The target was a DUF2442 domain-containing protein from Desulfuromonadia, possibly a single domain of it.

Target sequence: MQQVDVLPDYRLFVRFLDGLEGYVNMKSFLFSDQVGVFVDLRDPDRFTQAALVYGAVTWPGDLDLAPDAMYDQIKAVGEWNLD

Starting antibody Fv, numbered sequentially along each chain: VH: QVKLVESGGGVVQPGRSLRLSCEASGFTFSEYGMHWVRQAPGKGLEWVAVIYPKPSLKYYADSVKGRFTISRDNSKNTVFMQMDSLRAEDTAVYYCHRNSWSENKLFSYWGQGTLVTVSS VL: DIQMTQSPSTLSASVGDRVTITCRASQFISYNFAWYQQKPGKAPKLLIYKASNLESGVPSRFSGSGSETHFTLTISSLQPDDVATYYCQERDIFSLTFGQGTKVEIK

All structures and binding changes described here were computed by a predictive model, and none was measured experimentally.

Step 1 combined heavy-chain L57I with light-chain N32L, and predicted affinity increased. Ile57 in CDR-H2 rested against target Thr48, as leucine had. In CDR-L1, Asn32 had only grazed target Tyr10, whereas Leu32 lay against target Phe31 and Pro44, and light-chain Ser30 also reached Phe31. Leucine plausibly suited this nonpolar patch better than an amide, although its effect was not tested separately. Both substitutions were carried forward.

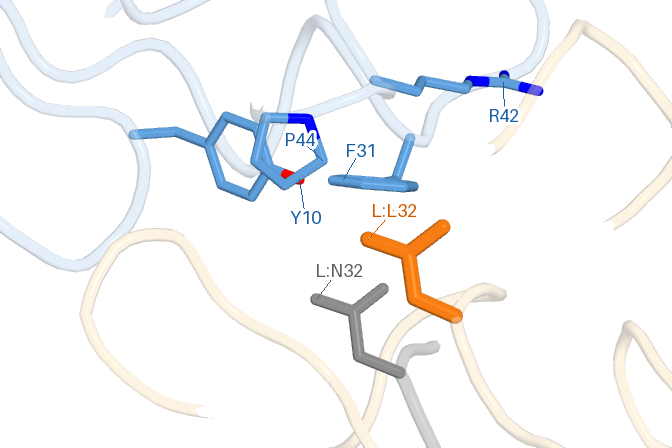
Light-chain N32L near target Tyr10, Phe31, Arg42 and Pro44, with the old side chain gray, the new one orange and target residues blue. Here and below, any dashes link polar atoms that lie close in one sampled model; only those that persist from model to model count as bonds in the text.

In step 2, heavy-chain E31D and N99I left predicted affinity essentially unchanged. The shorter Asp31 lost the backbone hydrogen bond that Glu31 had made to target Arg46, while position 99 stayed at the fringe of target Asp45. Light-chain Arg91 gained a salt bridge to target Asp43, and light-chain Ile93 lost target Thr48. Neither substitution was kept.

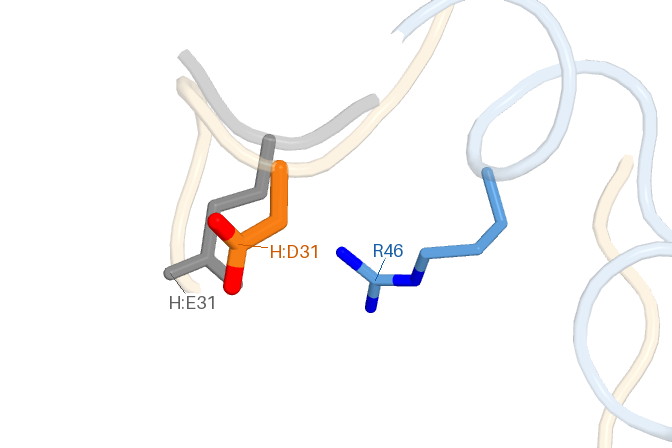
Heavy-chain E31D beside target Arg46.

Step 3, heavy-chain Y59H with light-chain R91Y, was strongly disfavored by the calculation. Arg91 in CDR-L3 had lain against target Pro44 and formed a salt bridge with target Asp45, but Tyr91 held no lasting contact. His59 reached target Pro8, while light-chain Leu32 lost Pro44. Removing a positive charge beside an acidic site was the likely cost, and the pair was discarded.

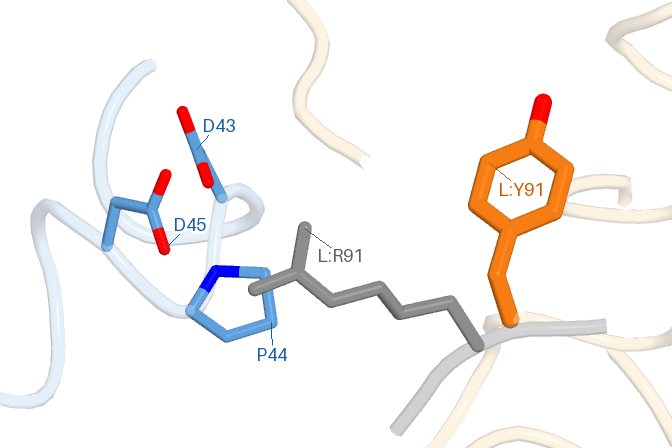
Light-chain R91Y beside target Asp43, Pro44 and Asp45.

Step 4 introduced heavy-chain S100T and W101I into CDR-H3, and predicted affinity was lower than for the best design so far. Thr100 remained as peripheral as serine. Ile101 still touched target Asp43 but lacked the backbone hydrogen bond Trp101 had made to it, and light-chain Ile93 lost target Thr48. Two adjacent β-branched residues may have shifted the loop. Both were dropped.

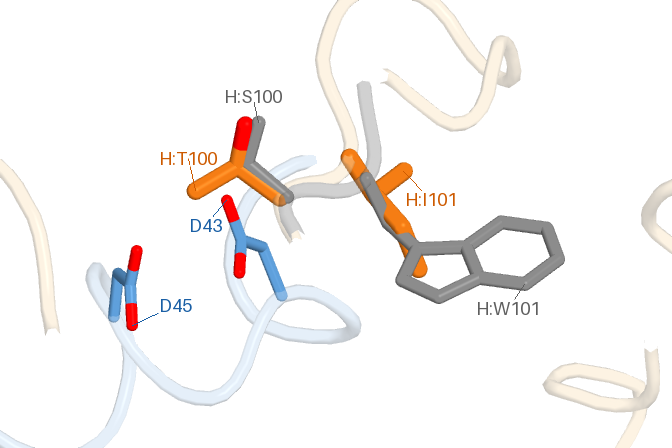
Heavy-chain W101I and S100T near target Asp43 and Asp45.

Predicted affinity decreased sharply in step 5, with heavy-chain G33P and light-chain R91F. The model could not place this variant reliably, so its contacts were unknown. Gly33 had hydrogen-bonded to target Asp45 through its backbone, where proline has no amide hydrogen to donate, and phenylalanine could not replace the Arg91 salt bridge. Either loss might have been responsible, and neither substitution was retained.

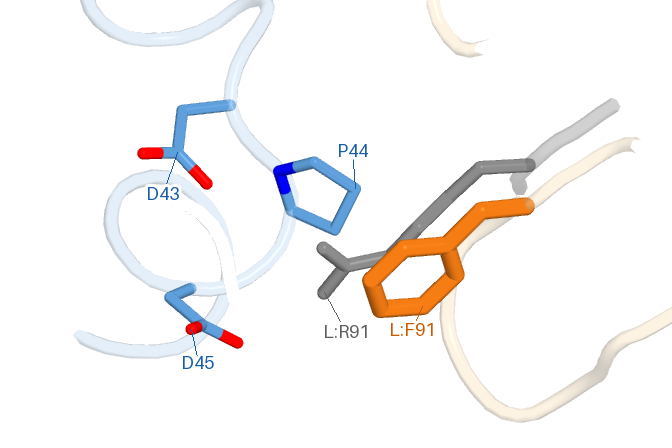
Light-chain R91F with target Asp43, Pro44 and Asp45.

Step 6 paired heavy-chain Y52R with light-chain S30N and was disfavored by the calculation. Tyr52 had covered target Pro44, Asp45 and Thr48. Arg52 kept Pro44 and formed a salt bridge with Asp45 but left Thr48, and the neighboring heavy-chain Pro53 and Lys54 lost target Gln49 and Ala50. Asn30 also gave up the serine's contact with target Phe31. The pair was set aside.

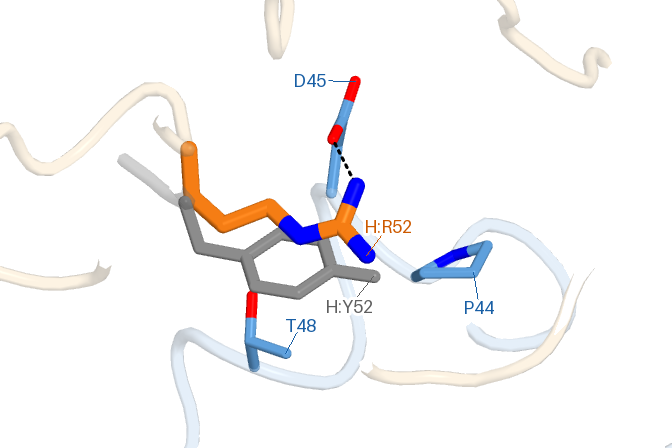
Heavy-chain Y52R beside target Pro44, Asp45 and Thr48.

Step 7 tried heavy-chain Y52R with heavy-chain E103Q, and predicted affinity decreased. Position 103 stayed marginal. Arg52 again paired with target Asp45 while contacts with target Thr48, Gln49 and Ala50 disappeared, and the light chain both gained and lost contacts. The repeated pattern suggested that the tyrosine ring helped seat CDR-H2. The step 1 design remained the best so far.

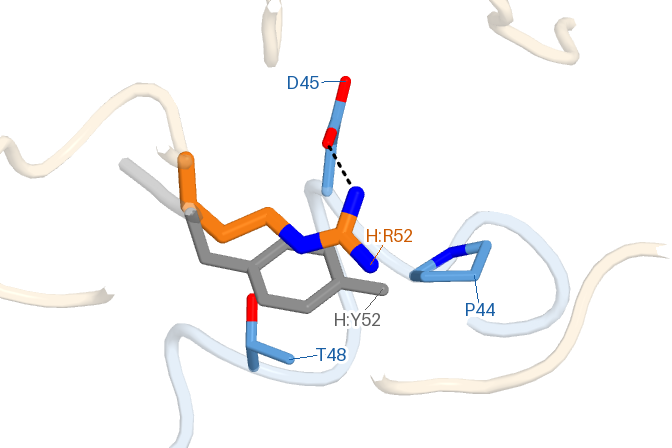
Heavy-chain Y52R in this variant, with target Pro44, Asp45 and Thr48.

With heavy-chain K54V and light-chain F28Q in step 8, predicted affinity held about level. Val54 could not reproduce the lysine's hydrogen bond to the backbone of target Ala50 and only skimmed target Thr48 and Gln49. Position 28 remained at the edge of target Lys27. The Ala50 bond seemed dispensable, though a new backbone hydrogen bond from heavy-chain Glu103 to target Asp40 may have compensated. Neither change was adopted.

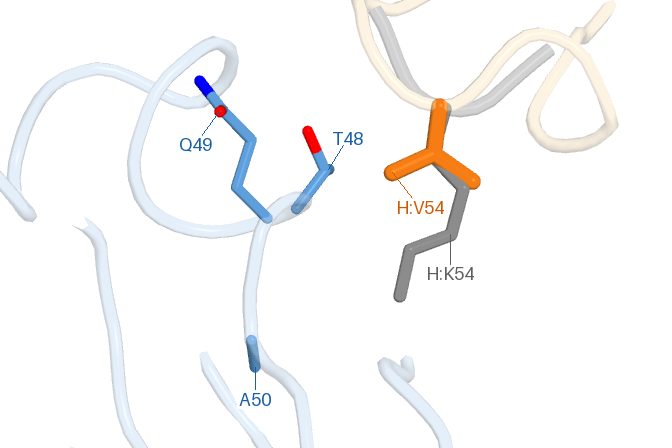
Heavy-chain K54V near target Thr48, Gln49 and Ala50.

For step 9, heavy-chain E31A and Y52R, predicted affinity was much lower. Ala31 lost the bond to target Arg46, and Arg52 once more traded target Thr48 for a salt bridge with Asp45. Heavy-chain Lys54 lost target Ala50, and light-chain Ile93 lost Thr48. Removing the acid at position 31 may have compounded the loss of the tyrosine, since aspartate had been tolerated there. The variant was not kept.

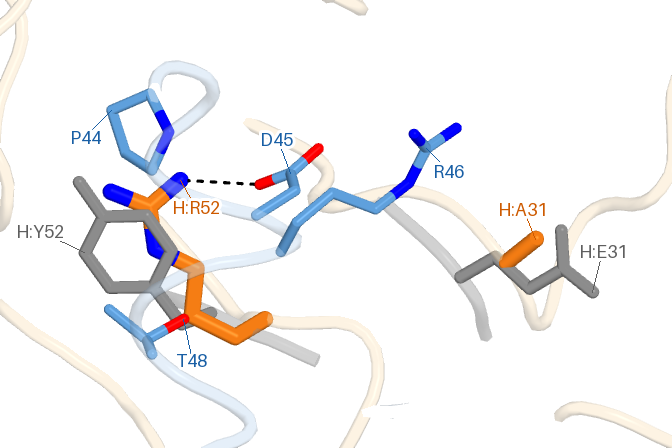
Heavy-chain Y52R and E31A near target Pro44, Asp45, Arg46 and Thr48.

The calculation strongly disfavored step 10, heavy-chain G33Y with S100Y. No dependable binding geometry emerged. Gly33 and Ser100 had both been small residues close to target Asp45, so bulky rings probably crowded that site, though the blame could not be divided between them. Both were dropped.

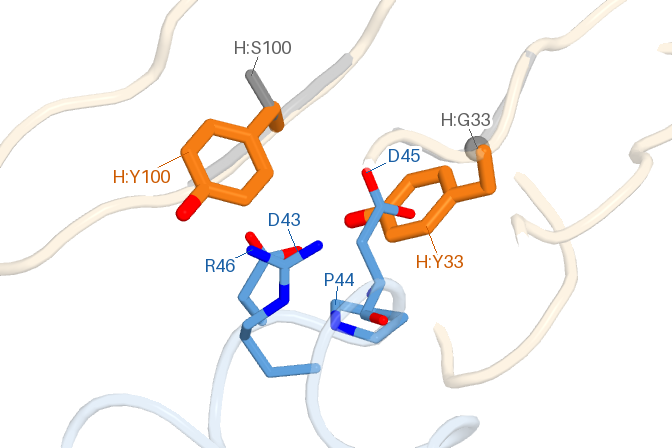
Heavy-chain G33Y and S100Y laid onto the earlier design's pose, with target Asp43, Pro44, Asp45 and Arg46.

Step 11 brought in heavy-chain W101F and light-chain F94D, and predicted affinity was higher. Unlike isoleucine in step 4, Phe101 preserved the backbone hydrogen bond to target Asp43, and it also lay against target Arg42. Asp94 kept target Pro8 but lost Leu7, while light-chain Ile93 extended to Pro8. A smaller aromatic ring may have fitted position 101 well, but the two effects were not separated. This became the best design so far.

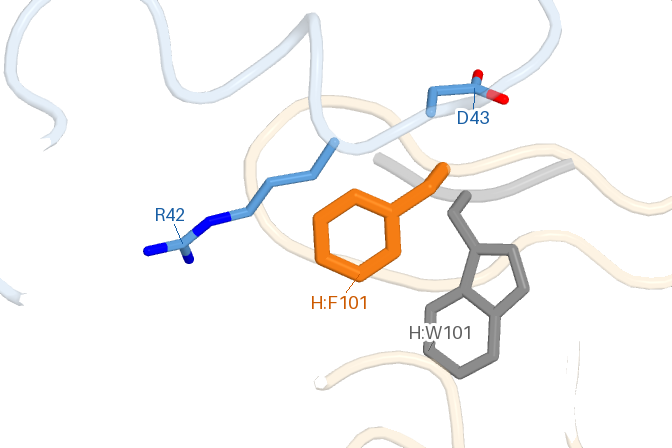
Heavy-chain W101F beside target Arg42 and Asp43.

Heavy-chain K54R and light-chain R91L decreased predicted affinity in step 12. Arg54 kept the hydrogen bond to target Ala50 but lost Gln49. Leu91 retained target Pro44 without the arginine's salt bridges to Asp43 and Asp45, and light-chain Asp92 lost its salt bridge to target Lys27. As in steps 3 and 5, nonpolar bulk appeared to be a poor replacement for the charge at position 91. The pair was discarded.

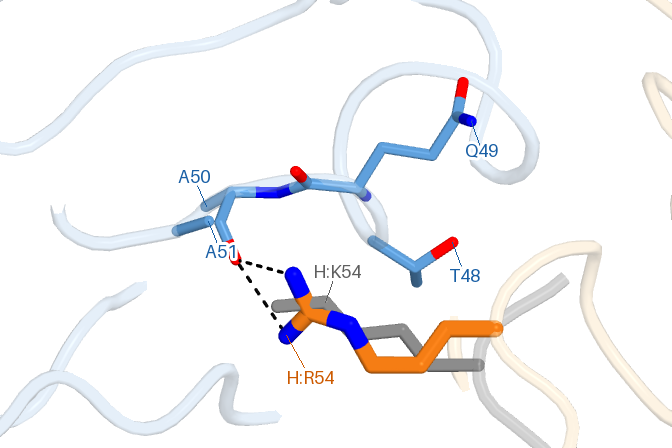
Heavy-chain K54R near target Thr48, Gln49, Ala50 and Ala51.

Step 13, heavy-chain N99G with N104L, gave lower predicted affinity. The asparagines had only brushed target Asp45 and Arg42, respectively, and neither replacement held a contact. Such small losses did not explain the result, although glycine might have loosened CDR-H3. Neither was carried forward.

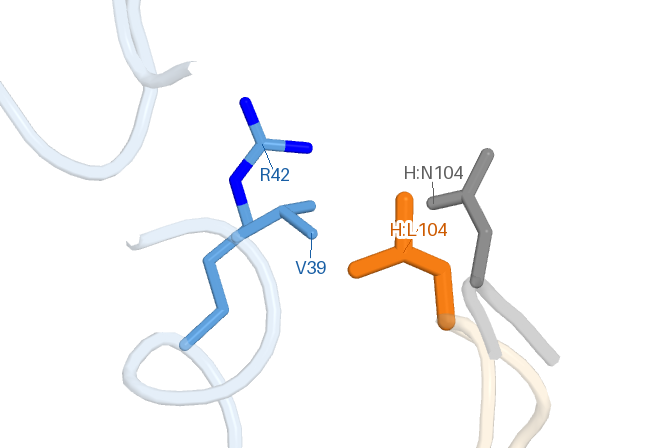
Heavy-chain N104L near target Val39 and Arg42.

In step 14, heavy-chain M34I and N104D made no appreciable difference to predicted affinity. Position 34 stayed off the target, while Asp104 turned a glancing contact with target Arg42 into a salt bridge. The charge pair may have been too exposed to add much, and the step 11 design stood.

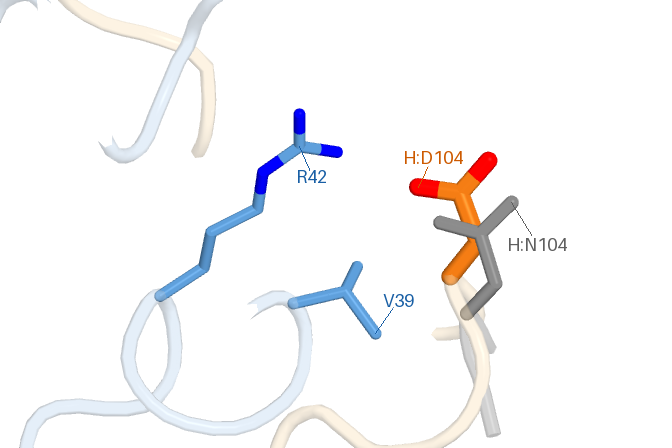
Heavy-chain N104D beside target Val39 and Arg42.

Step 15 combined heavy-chain N104D with light-chain S30P and was favored by the calculation. Here Asp104 formed no salt bridge and merely skimmed target Val39, and heavy-chain Phe101 lost target Arg42. Pro30 gave up the serine's contact with target Phe31, which light-chain Ile29 took up. Since N104D had brought no gain in step 14, proline shaping CDR-L1 was a plausible but unproven explanation. Both substitutions were kept.

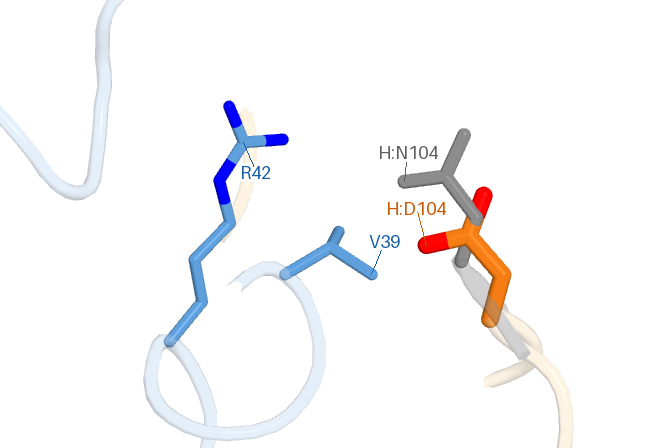
Heavy-chain N104D in this variant, with target Val39 and Arg42.

With light-chain Y31V and L32F in step 16, predicted affinity decreased steeply. Val31 kept target Phe31 but lost Arg42, while Phe32 reached Arg42 and lost the leucine's contact with target Tyr10. Light-chain Ile29 lost Phe31 and Ile93 lost target Thr48, though heavy-chain Glu31 regained its bond to target Arg46. Moving the aromatic ring along by one position apparently disturbed the fit, and the variant was dropped.

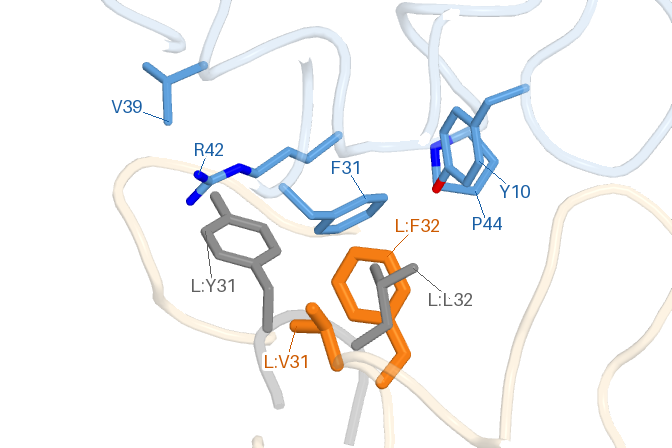
Light-chain L32F and Y31V among target Tyr10, Phe31, Val39, Arg42 and Pro44.

The best design overall came from step 15 and carried heavy-chain L57I, W101F and N104D with light-chain S30P, N32L and F94D. Its interface was modelled with confidence, and its predicted affinity was far higher than that of the starting design.

Final design: VH: QVKLVESGGGVVQPGRSLRLSCEASGFTFSEYGMHWVRQAPGKGLEWVAVIYPKPSIKYYADSVKGRFTISRDNSKNTVFMQMDSLRAEDTAVYYCHRNSFSEDKLFSYWGQGTLVTVSS VL: DIQMTQSPSTLSASVGDRVTITCRASQFIPYLFAWYQQKPGKAPKLLIYKASNLESGVPSRFSGSGSETHFTLTISSLQPDDVATYYCQERDIDSLTFGQGTKVEIK

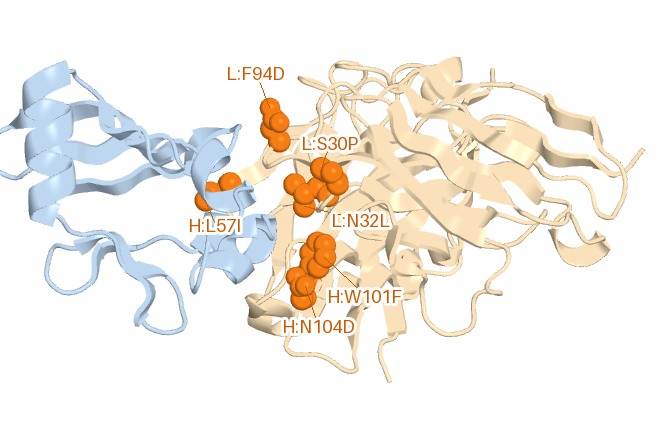
The whole final complex, with the target pale blue, the binder pale orange and side chains that differ from the start as orange spheres.

The predictions favored a binder built around target Asp43, Pro44 and Asp45. This stretch was best met by a positive arginine at light-chain 91, a glycine at heavy-chain 33 whose backbone bonded to Asp45, a tyrosine at heavy-chain 52 spanning Pro44 to Thr48, and an aromatic residue at heavy-chain 101 with its backbone bonded to Asp43. Alongside it, target Pro8, Tyr10, Phe31 and Phe47 offered a largely nonpolar surface for light-chain Ile29, Tyr31, Leu32 and Ile93, with Pro30 possibly shaping CDR-L1. Heavy-chain 54 and light-chain 28 and 94 tolerated quite different side chains.

Although every substitution was tested in a pair, the calculations argued against removing the charge at light-chain 91, enlarging heavy-chain Gly33, replacing heavy-chain Tyr52 with arginine, or reversing the aromatic and aliphatic order at light-chain 31 and 32. New salt bridges from heavy-chain 52 or 104 brought no predicted gain in the variants that formed them, so the predictions favored keeping the central charge pair and refining the fit around it.